The target is the nucleotidyl transferase AbiEii toxin of a type IV toxin-antitoxin system from Actinomycetes.

Target sequence: MDDHESAADGEPVTPPLADALRVIIALREHGLEPAVGGSGLLLGLGLVHVAHDWDITVDAPVAHVLDALTIGGLAYRDETLTGGVYASDRRLVLDGPVDLLVNFALHGPNGVEPMPSRVTAHWRGLPLADPTVWARAYRIMGRIDKAILLDGHR

Starting nanobody, numbered sequentially rather than by an antibody scheme: QVQLQESGGGLVQAGGSLRLSCAASGSISGFSSVGWYRQAPGKLRELVAAIDRGGIKDYADSVKGRFTISRDNAKNTVYLQMNSLKAEDTAVYYCNANSNDYRNLRAYWGQGTQVTVSS

Modelled complex:
Amino acid sequence: MDDHESAADGEPVTPPLADALRVIIALREHGLEPAVGGSGLLLGLGLVHVAHDWDITVDAPVAHVLDALTIGGLAYRDETLTGGVYASDRRLVLDGPVDLLVNFALHGPNGVEPMPSRVTAHWRGLPLADPTVWARAYRIMGRIDKAILLDGHR
Amino acid sequence: QVQLQESGGGLVQAGGSLRLSCAASGSISGFSSVGWYRQAPGKLRELVAAIDRGGIKDYADSVKGRFTISRDNAKNTVYLQMNSLKAEDTAVYYCNANSNDYRNLRAYWGQGTQVTVSS
């Protein structure tokens, strides 16, 4: 039988929470403070019903993040994007799937804009990022619908 | 690779109207969003209006009810209808487009067109 989440009335559909939590715990064990952004943030705020992946950000030296993942026994691939709007130091892809963005930043209309990994709420053990930061990020990325959803939540 | 060219700027009296156009050298139907930013002297470039692939529109608070964004995918053109213009609308207006390819997310910019509103 396929592992699929049966939707109850109002129950969100996500990738396994455990995959996001393992990354968060490994980072926290190393004294780092990650935050869930992207569709996981939207879902945790009740703005969407489905998330297909986890986006996690952390503001830290890259070596400290890599050490935390290695000590936590977490495999990852470095799929850092270059030559476009993304200006983060690293994009690490883990099972879940989880995208871990180290020092998340974007090339905005006035230069590189850092997107601070700031926790503003919690949902089912997940630290949720700042909706103001992510509304800005979504606008820079051209995801207007998601930015407007986050504005309406504030 | 995509080139954007603005037109329709100029000098207009307060209360007047202008229509800006932005012609793209390639198809705009695949972009996640297209829109307009503006920059007044000594200020940062700010969003004016954007329209996404699904037709959802976003406007700066200062222009709501006065400006209307639209797109014509067949002509690869984005429009900004600017009504009830104010001196505060004086700026260089830049066309902007954002690709939908997450592996190569790019922003494209035009060279800008000057709008000057005299009181």

All structures and binding effects here are model predictions, and experiments might show something different.

The first step makes two changes to the starting nanobody, our initial template: aspartate 58 to glutamine in CDR2 and arginine 103 to serine in CDR3. Asp58 forms a salt bridge with target Arg139 and rests against target Ile144, while Arg103 only grazes target Leu81. The variant is predicted to be a far weaker binder, and the template stays. It cannot be placed reliably on the target. Losing the salt bridge is a plausible cause, although the two changes cannot be separated.

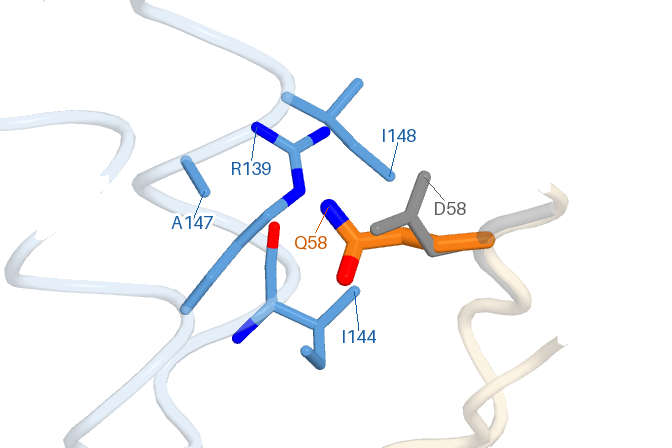
Aspartate 58 to glutamine, overlaid on the template's pose, with the old side chain gray, the new one orange, and target Arg139, Ile144 and Ile148 blue. Throughout, dashed lines are the polar contacts of just the one model drawn; the text follows the consensus of the predictions, so the two can differ.

Next comes serine 33 to threonine in CDR1, where the serine lies against target Gly142. The modelled interface is much worse than the template's, so serine is retained. Thr33 still touches Gly142 and even adds a hydrogen bond to its backbone, so the contacts do not explain the loss. Perhaps an extra methyl group fits poorly so near the target's main chain.

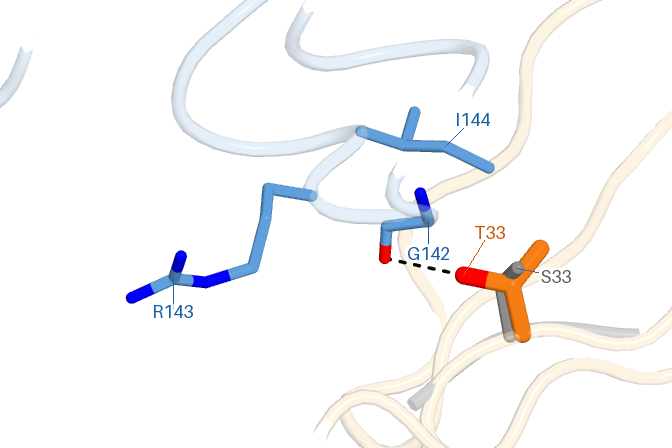
Serine 33 to threonine beside target Gly142, Arg143 and Ile144.

Now take lysine 57 to threonine in CDR2 with tyrosine 102 to arginine in CDR3. Lys57 brushes target Ile148, and Tyr102 brushes target Leu81 and Tyr86. The computed call is no real difference, and neither change is kept. Thr57 makes only faint contact with target Ile144 and Ile148, while Arg102 gains a salt bridge to target Asp53. A new ion pair may earn little once both charges have shed some water.

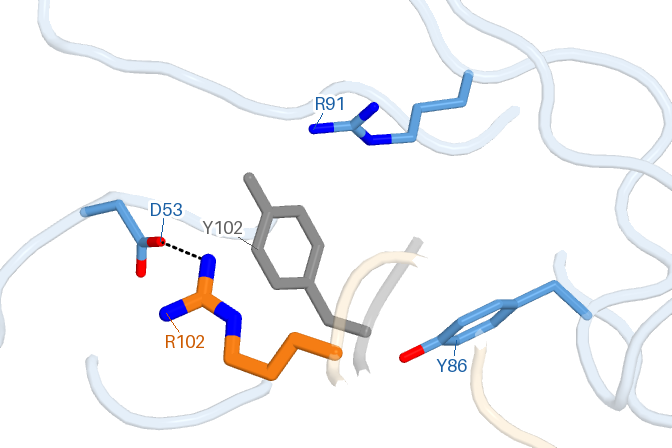
Tyrosine 102 to arginine with target Asp53, Tyr86 and Arg91.

The same lightly engaged positions receive lysine 57 to leucine and tyrosine 102 to leucine. The pair seems inconsequential for predicted binding, leaving the template as it is. Leu57 still just reaches target Ile148, and Leu102 has a backbone hydrogen bond to target Tyr86. Such a bond needs no particular side chain, which may account for the tolerance.

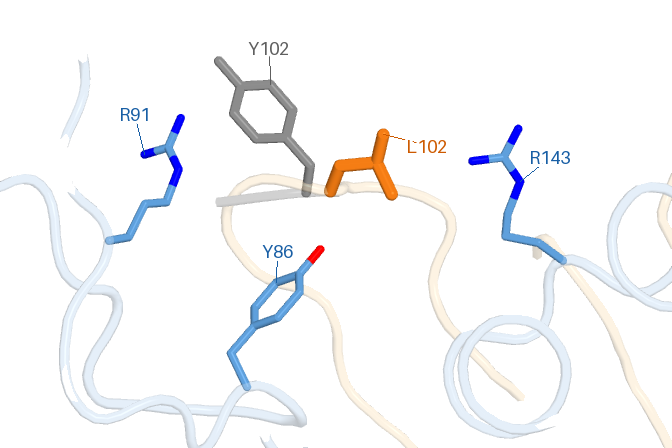
Tyrosine 102 to leucine with target Tyr86, Arg91 and Arg143.

Serine 33 to arginine again replaces the small residue facing target Gly142. This variant is expected to bind far more weakly than the template and is dropped. No dependable bound structure emerges. Crowding would fit both this result and the threonine one, and the nearby target Arg139 and Arg143 may also repel the added positive charge.

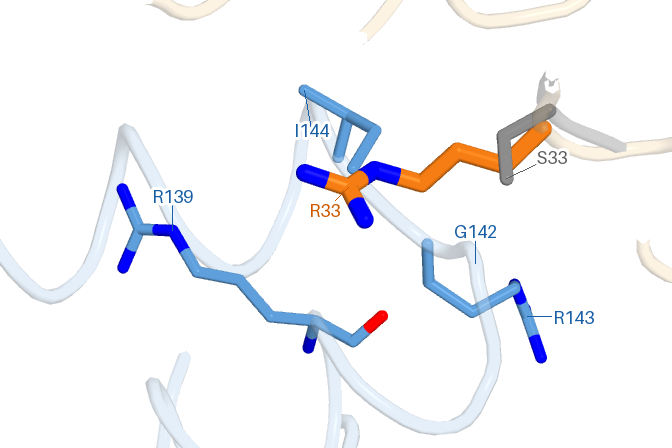
Serine 33 to arginine, overlaid on the template's pose, near target Arg139, Gly142 and Arg143.

In CDR3, asparagine 98 to valine alters another residue that touches target Gly142. The modelled interface is better than the template's, and this variant becomes the new template. Val98 keeps the Gly142 contact and also meets target Met141. Elsewhere, binder Ser32 settles against Gly142 and binder Asp52 gains a hydrogen bond to the backbone of target Asp145. A compact nonpolar side chain probably suits the methionine better than an amide does, and may help the neighboring loops seat themselves.

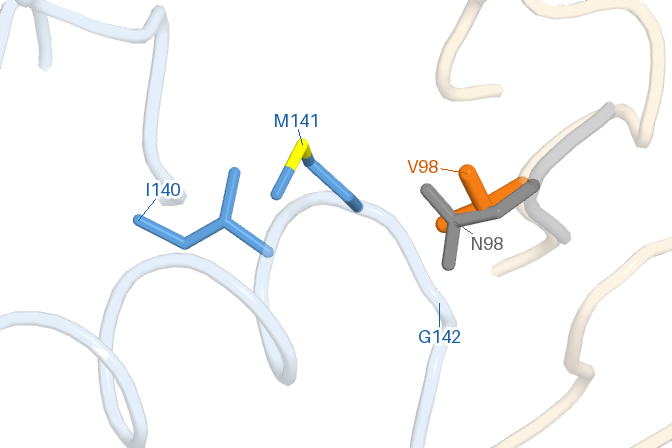
Asparagine 98 to valine beside target Ile140, Met141 and Gly142.

With Val98 in place, the next step combines alanine 50 to leucine and aspartate 58 to asparagine in CDR2. Both original residues contact target Ile144, and Asp58 also touches target Ile148 and pairs with target Arg139. Here the prediction is far worse, and both changes are discarded. The binding geometry is too uncertain to read. Leucine may be too bulky, and asparagine lacks the charge for the salt bridge, so either could be responsible.

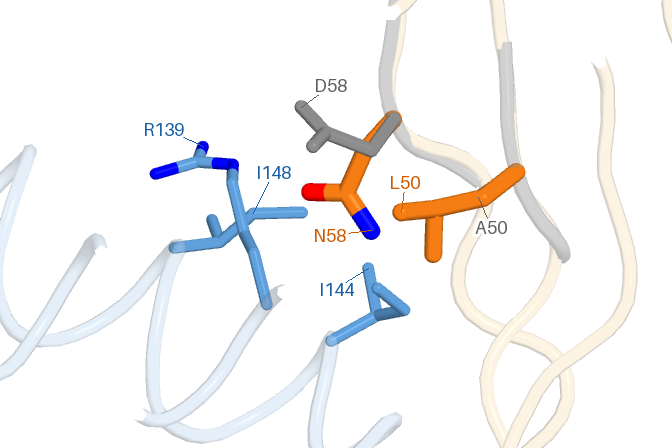
Alanine 50 to leucine and aspartate 58 to asparagine, overlaid on the template's pose, near target Arg139, Ile144 and Ile148.

Consider leucine 105 to isoleucine in CDR3. Leu105 nestles among target Val85, Tyr86 and Met141, and shares a main-chain hydrogen bond with Val85. The change appears to matter little to computed binding, so leucine remains. Ile105 reproduces all these contacts, suggesting that this hydrophobic patch accepts either branching pattern in a side chain of this size.

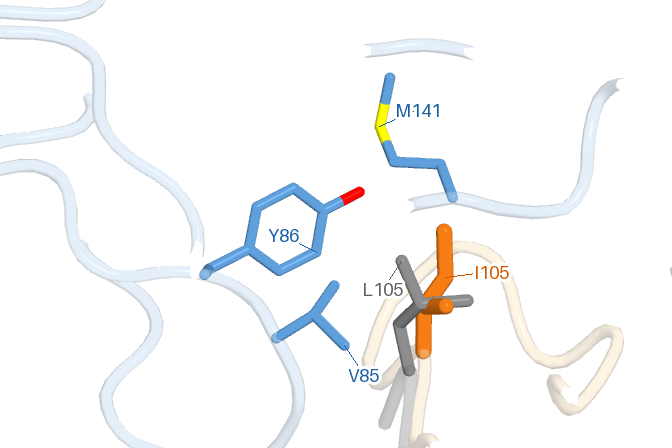
Leucine 105 to isoleucine among target Val85, Tyr86 and Met141.

Aspartate 52 to threonine takes us back to CDR2. Asp52 lies against target Ile144 and hydrogen bonds to the backbone of target Asp145, close to that residue's own negative charge. The variant is a weaker predicted binder than the template and is not kept. Thr52 holds the Ile144 contact but loses the hydrogen bond, and binder Ser32 leaves target Gly142. Binder Arg103 gains a salt bridge to target Glu79 while nearing the like charge of target Arg91. The aspartate's hydrogen bond may be worth more than its apparent repulsion costs.

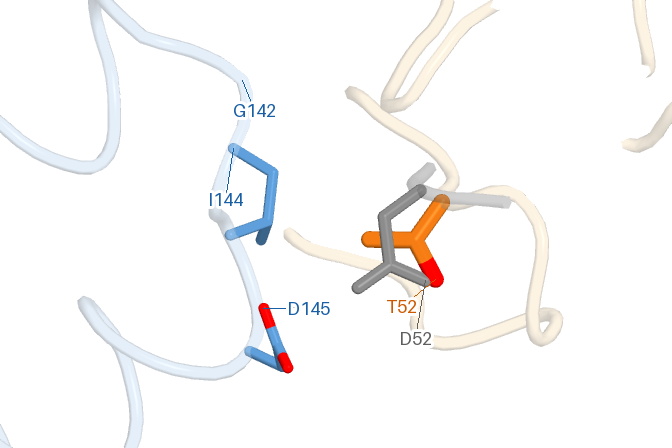
Aspartate 52 to threonine beside target Gly142, Ile144 and Asp145.

Aspartate 52 to arginine reverses the charge of that same residue next to target Ile144 and Asp145. The computed interface is far poorer than the template's, and aspartate stays. One might expect pairing with target Asp145, but no trustworthy arrangement of the complex is found. Arginine is probably too long for the site, and its side chain cannot accept a hydrogen bond as aspartate's can.

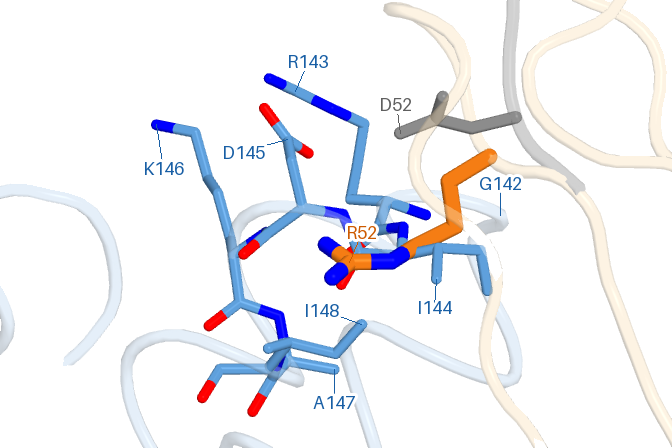
Aspartate 52 to arginine, overlaid on the template's pose, along target residues Gly142 to Ile148.

The following step joins aspartate 58 to glutamine with leucine 105 to glutamate. Asp58 is the partner of target Arg139, and Leu105 covers target Val85, Tyr86 and Met141. The predicted verdict is much worse, so the template is unchanged. The variant has no well-defined position on the target. Removing a salt bridge and putting a charge on a hydrophobic patch could each do harm, and this step cannot apportion the blame.

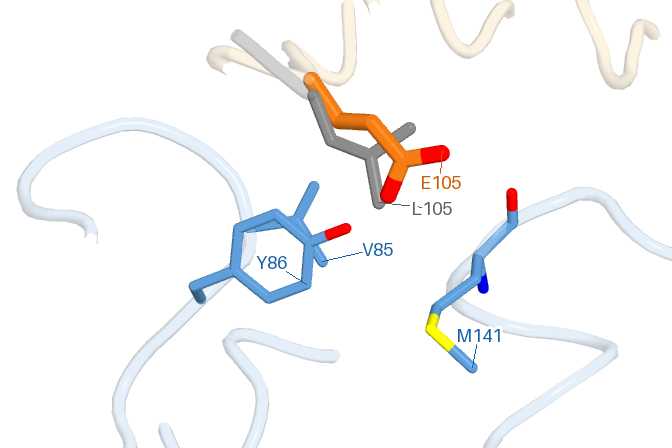
Leucine 105 to glutamate, overlaid on the template's pose, among target Val85, Tyr86 and Met141.

Asparagine 100 to glutamate concerns a CDR3 residue with no consistent target contact. It seems to leave predicted binding about where it was, and is not adopted. Glu100 finds no lasting partner in this variant either, presumably remaining exposed to water.

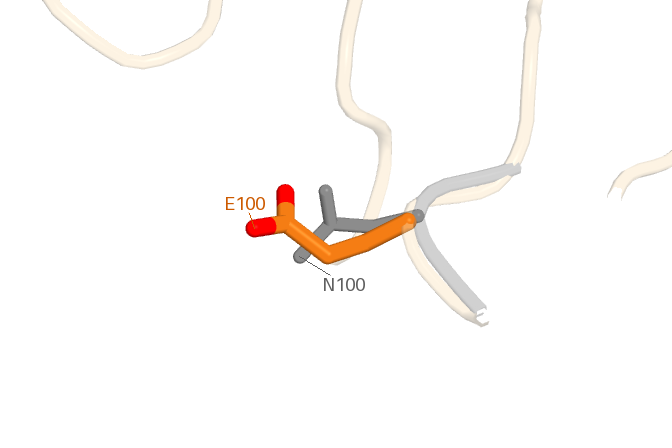
Asparagine 100 to glutamate, with no target residue near enough to draw.

Nearby is tyrosine 102 to glutamate. In the current template, Tyr102 makes a backbone hydrogen bond to target Tyr86. The variant is modelled as an about equally effective binder, and tyrosine is retained. Glu102 preserves the bond. Together with the arginine and leucine variants, this suggests that the side chain at 102 contributes little.

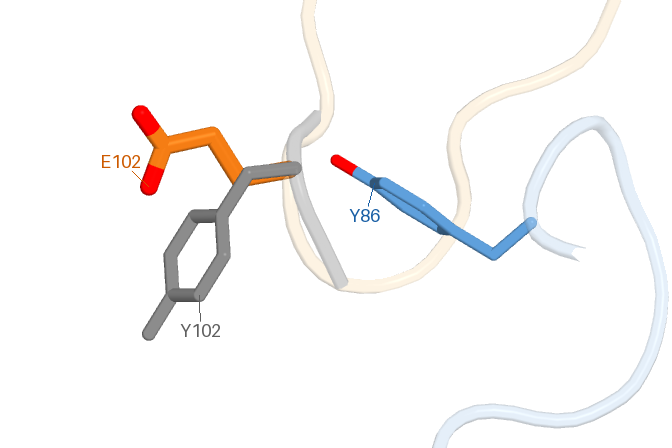
Tyrosine 102 to glutamate beside target Tyr86.

Now alanine 50 to glycine accompanies leucine 105 to isoleucine. Ala50 touches target Ile144, while Leu105 occupies the patch around target Val85. The predicted interface is roughly equal to the template's, and neither change goes forward. Ile105 again keeps the leucine's contacts, whereas Gly50 scarcely reaches Ile144. The alanine's methyl group therefore looks dispensable.

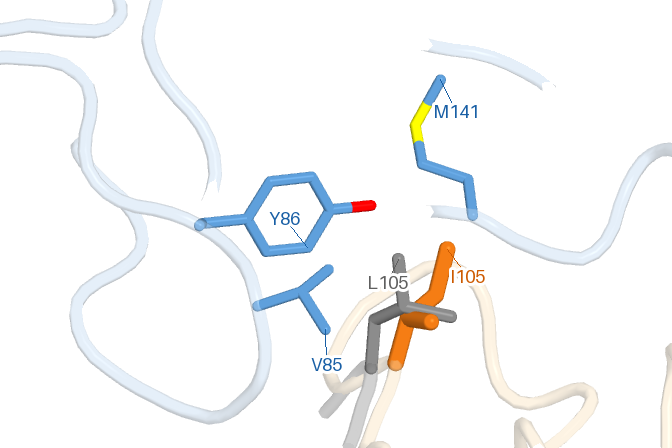
Leucine 105 to isoleucine in the double variant, with target Val85, Tyr86 and Met141.

In CDR1, serine 32 to leucine is paired with serine 33 to aspartate. Both serines sit against target Gly142, and Ser32 hydrogen bonds to its backbone. The computed call is far worse, and the serines stay. There is no reliable complex to inspect. Leucine cannot make a side-chain hydrogen bond, and both replacements add bulk where space seems tight, though their effects are not separated.

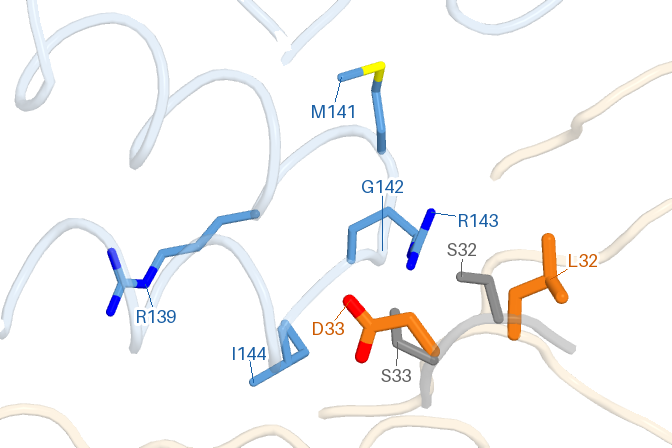
Serine 32 to leucine and serine 33 to aspartate, overlaid on the template's pose, near target Met141, Gly142 and Arg143.

Aspartate 52 to tyrosine puts an aromatic ring in place of the residue that contacts target Ile144 and the backbone of target Asp145. The change appears strongly unfavorable to predicted binding and is rejected. Tyr52 touches target Gly142 and Ile144 but lacks the hydrogen bond. Binder Ser32 also loses its hydrogen bond to Gly142, binder Ser33 its contact there, and binder Arg45 its contact with target Pro109. These scattered losses suggest that the ring shifts the whole nanobody.

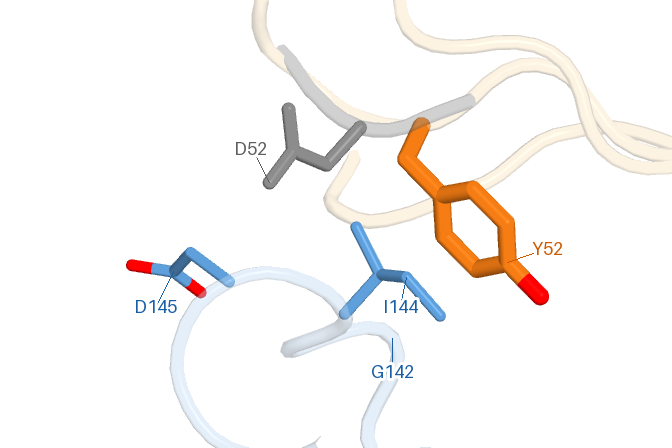
Aspartate 52 to tyrosine beside target Gly142, Ile144 and Asp145.

Asparagine 100 to glutamate returns, this time with arginine 106 to phenylalanine, also in CDR3. Asn100 has no stable partner, and Arg106 leans on target Gly84. The variant is predicted to be a stronger binder and becomes the template. Phe106 lies across target Gly83 and Gly84, and Glu100 now forms a salt bridge with target Arg143. Binder Asn104 gains contact with target Leu81 and a hydrogen bond to the backbone of target Thr82. Against this, binder Ser32 and Tyr102 lose their hydrogen bonds to the target, and binder Arg103 approaches the like charge of target Arg91. A flat ring plausibly suits the exposed glycine backbone and helps reposition CDR3. Since Glu100 alone makes no difference, the gain seems to need Phe106, but whether Phe106 would suffice is untested.

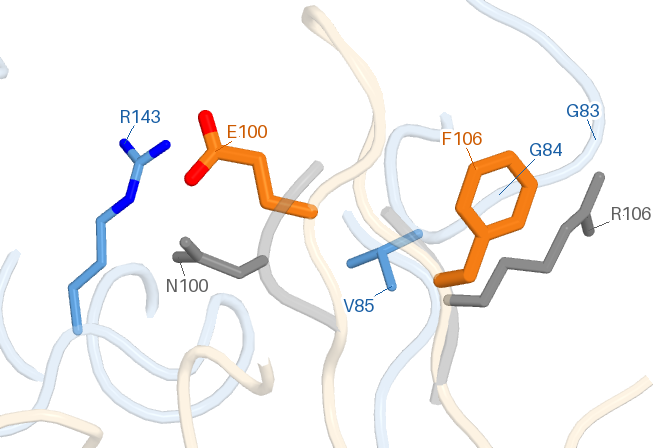
Arginine 106 to phenylalanine and asparagine 100 to glutamate with target Gly83, Gly84, Val85 and Arg143.

The best design overall carries Val98, Glu100 and Phe106. It is predicted to bind better than the starting nanobody, with a confidently modelled interface.

Final sequence: QVQLQESGGGLVQAGGSLRLSCAASGSISGFSSVGWYRQAPGKLRELVAAIDRGGIKDYADSVKGRFTISRDNAKNTVYLQMNSLKAEDTAVYYCNAVSEDYRNLFAYWGQGTQVTVSS

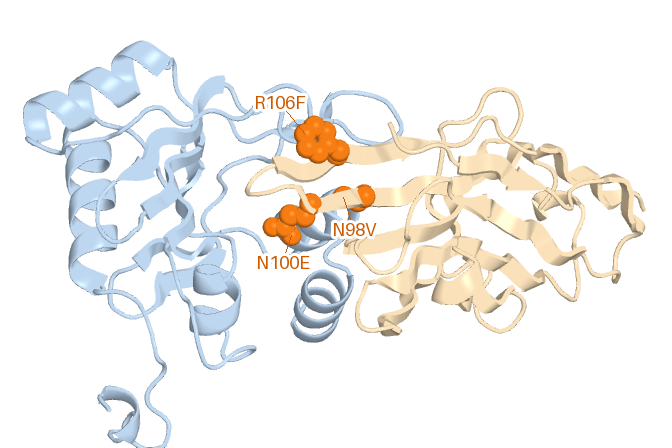
The whole final complex, with the target pale blue, the binder pale orange and the changed side chains as orange spheres.

The predictions favor a close fit around the target stretch from Arg139 to Asp145. On the binder, that means small serines at 32 and 33, a compact hydrophobic residue at 98, and aspartate at 52 for its hydrogen bond. Asp58, opposite target Arg139, also looks worth keeping, although it is only ever replaced alongside another change. Along the target loop from Leu81 to Tyr86, they favor leucine or isoleucine at binder position 105 and phenylalanine at 106, the latter together with Glu100 reaching target Arg143. The binder's framework residues Tyr37, Leu44, Arg45 and Trp109 meet target Pro109 and Asn110, but their importance is untested.

Binder positions 57 and 102 appear permissive, and 50 accepts alanine or glycine. The predictions argue against enlarging residue 33 or replacing Asp52 merely because a like charge is near. Less certainly, since the evidence comes from paired changes, they also discourage bulk at 32 or 50, a neutral residue at 58, and a charge at 105.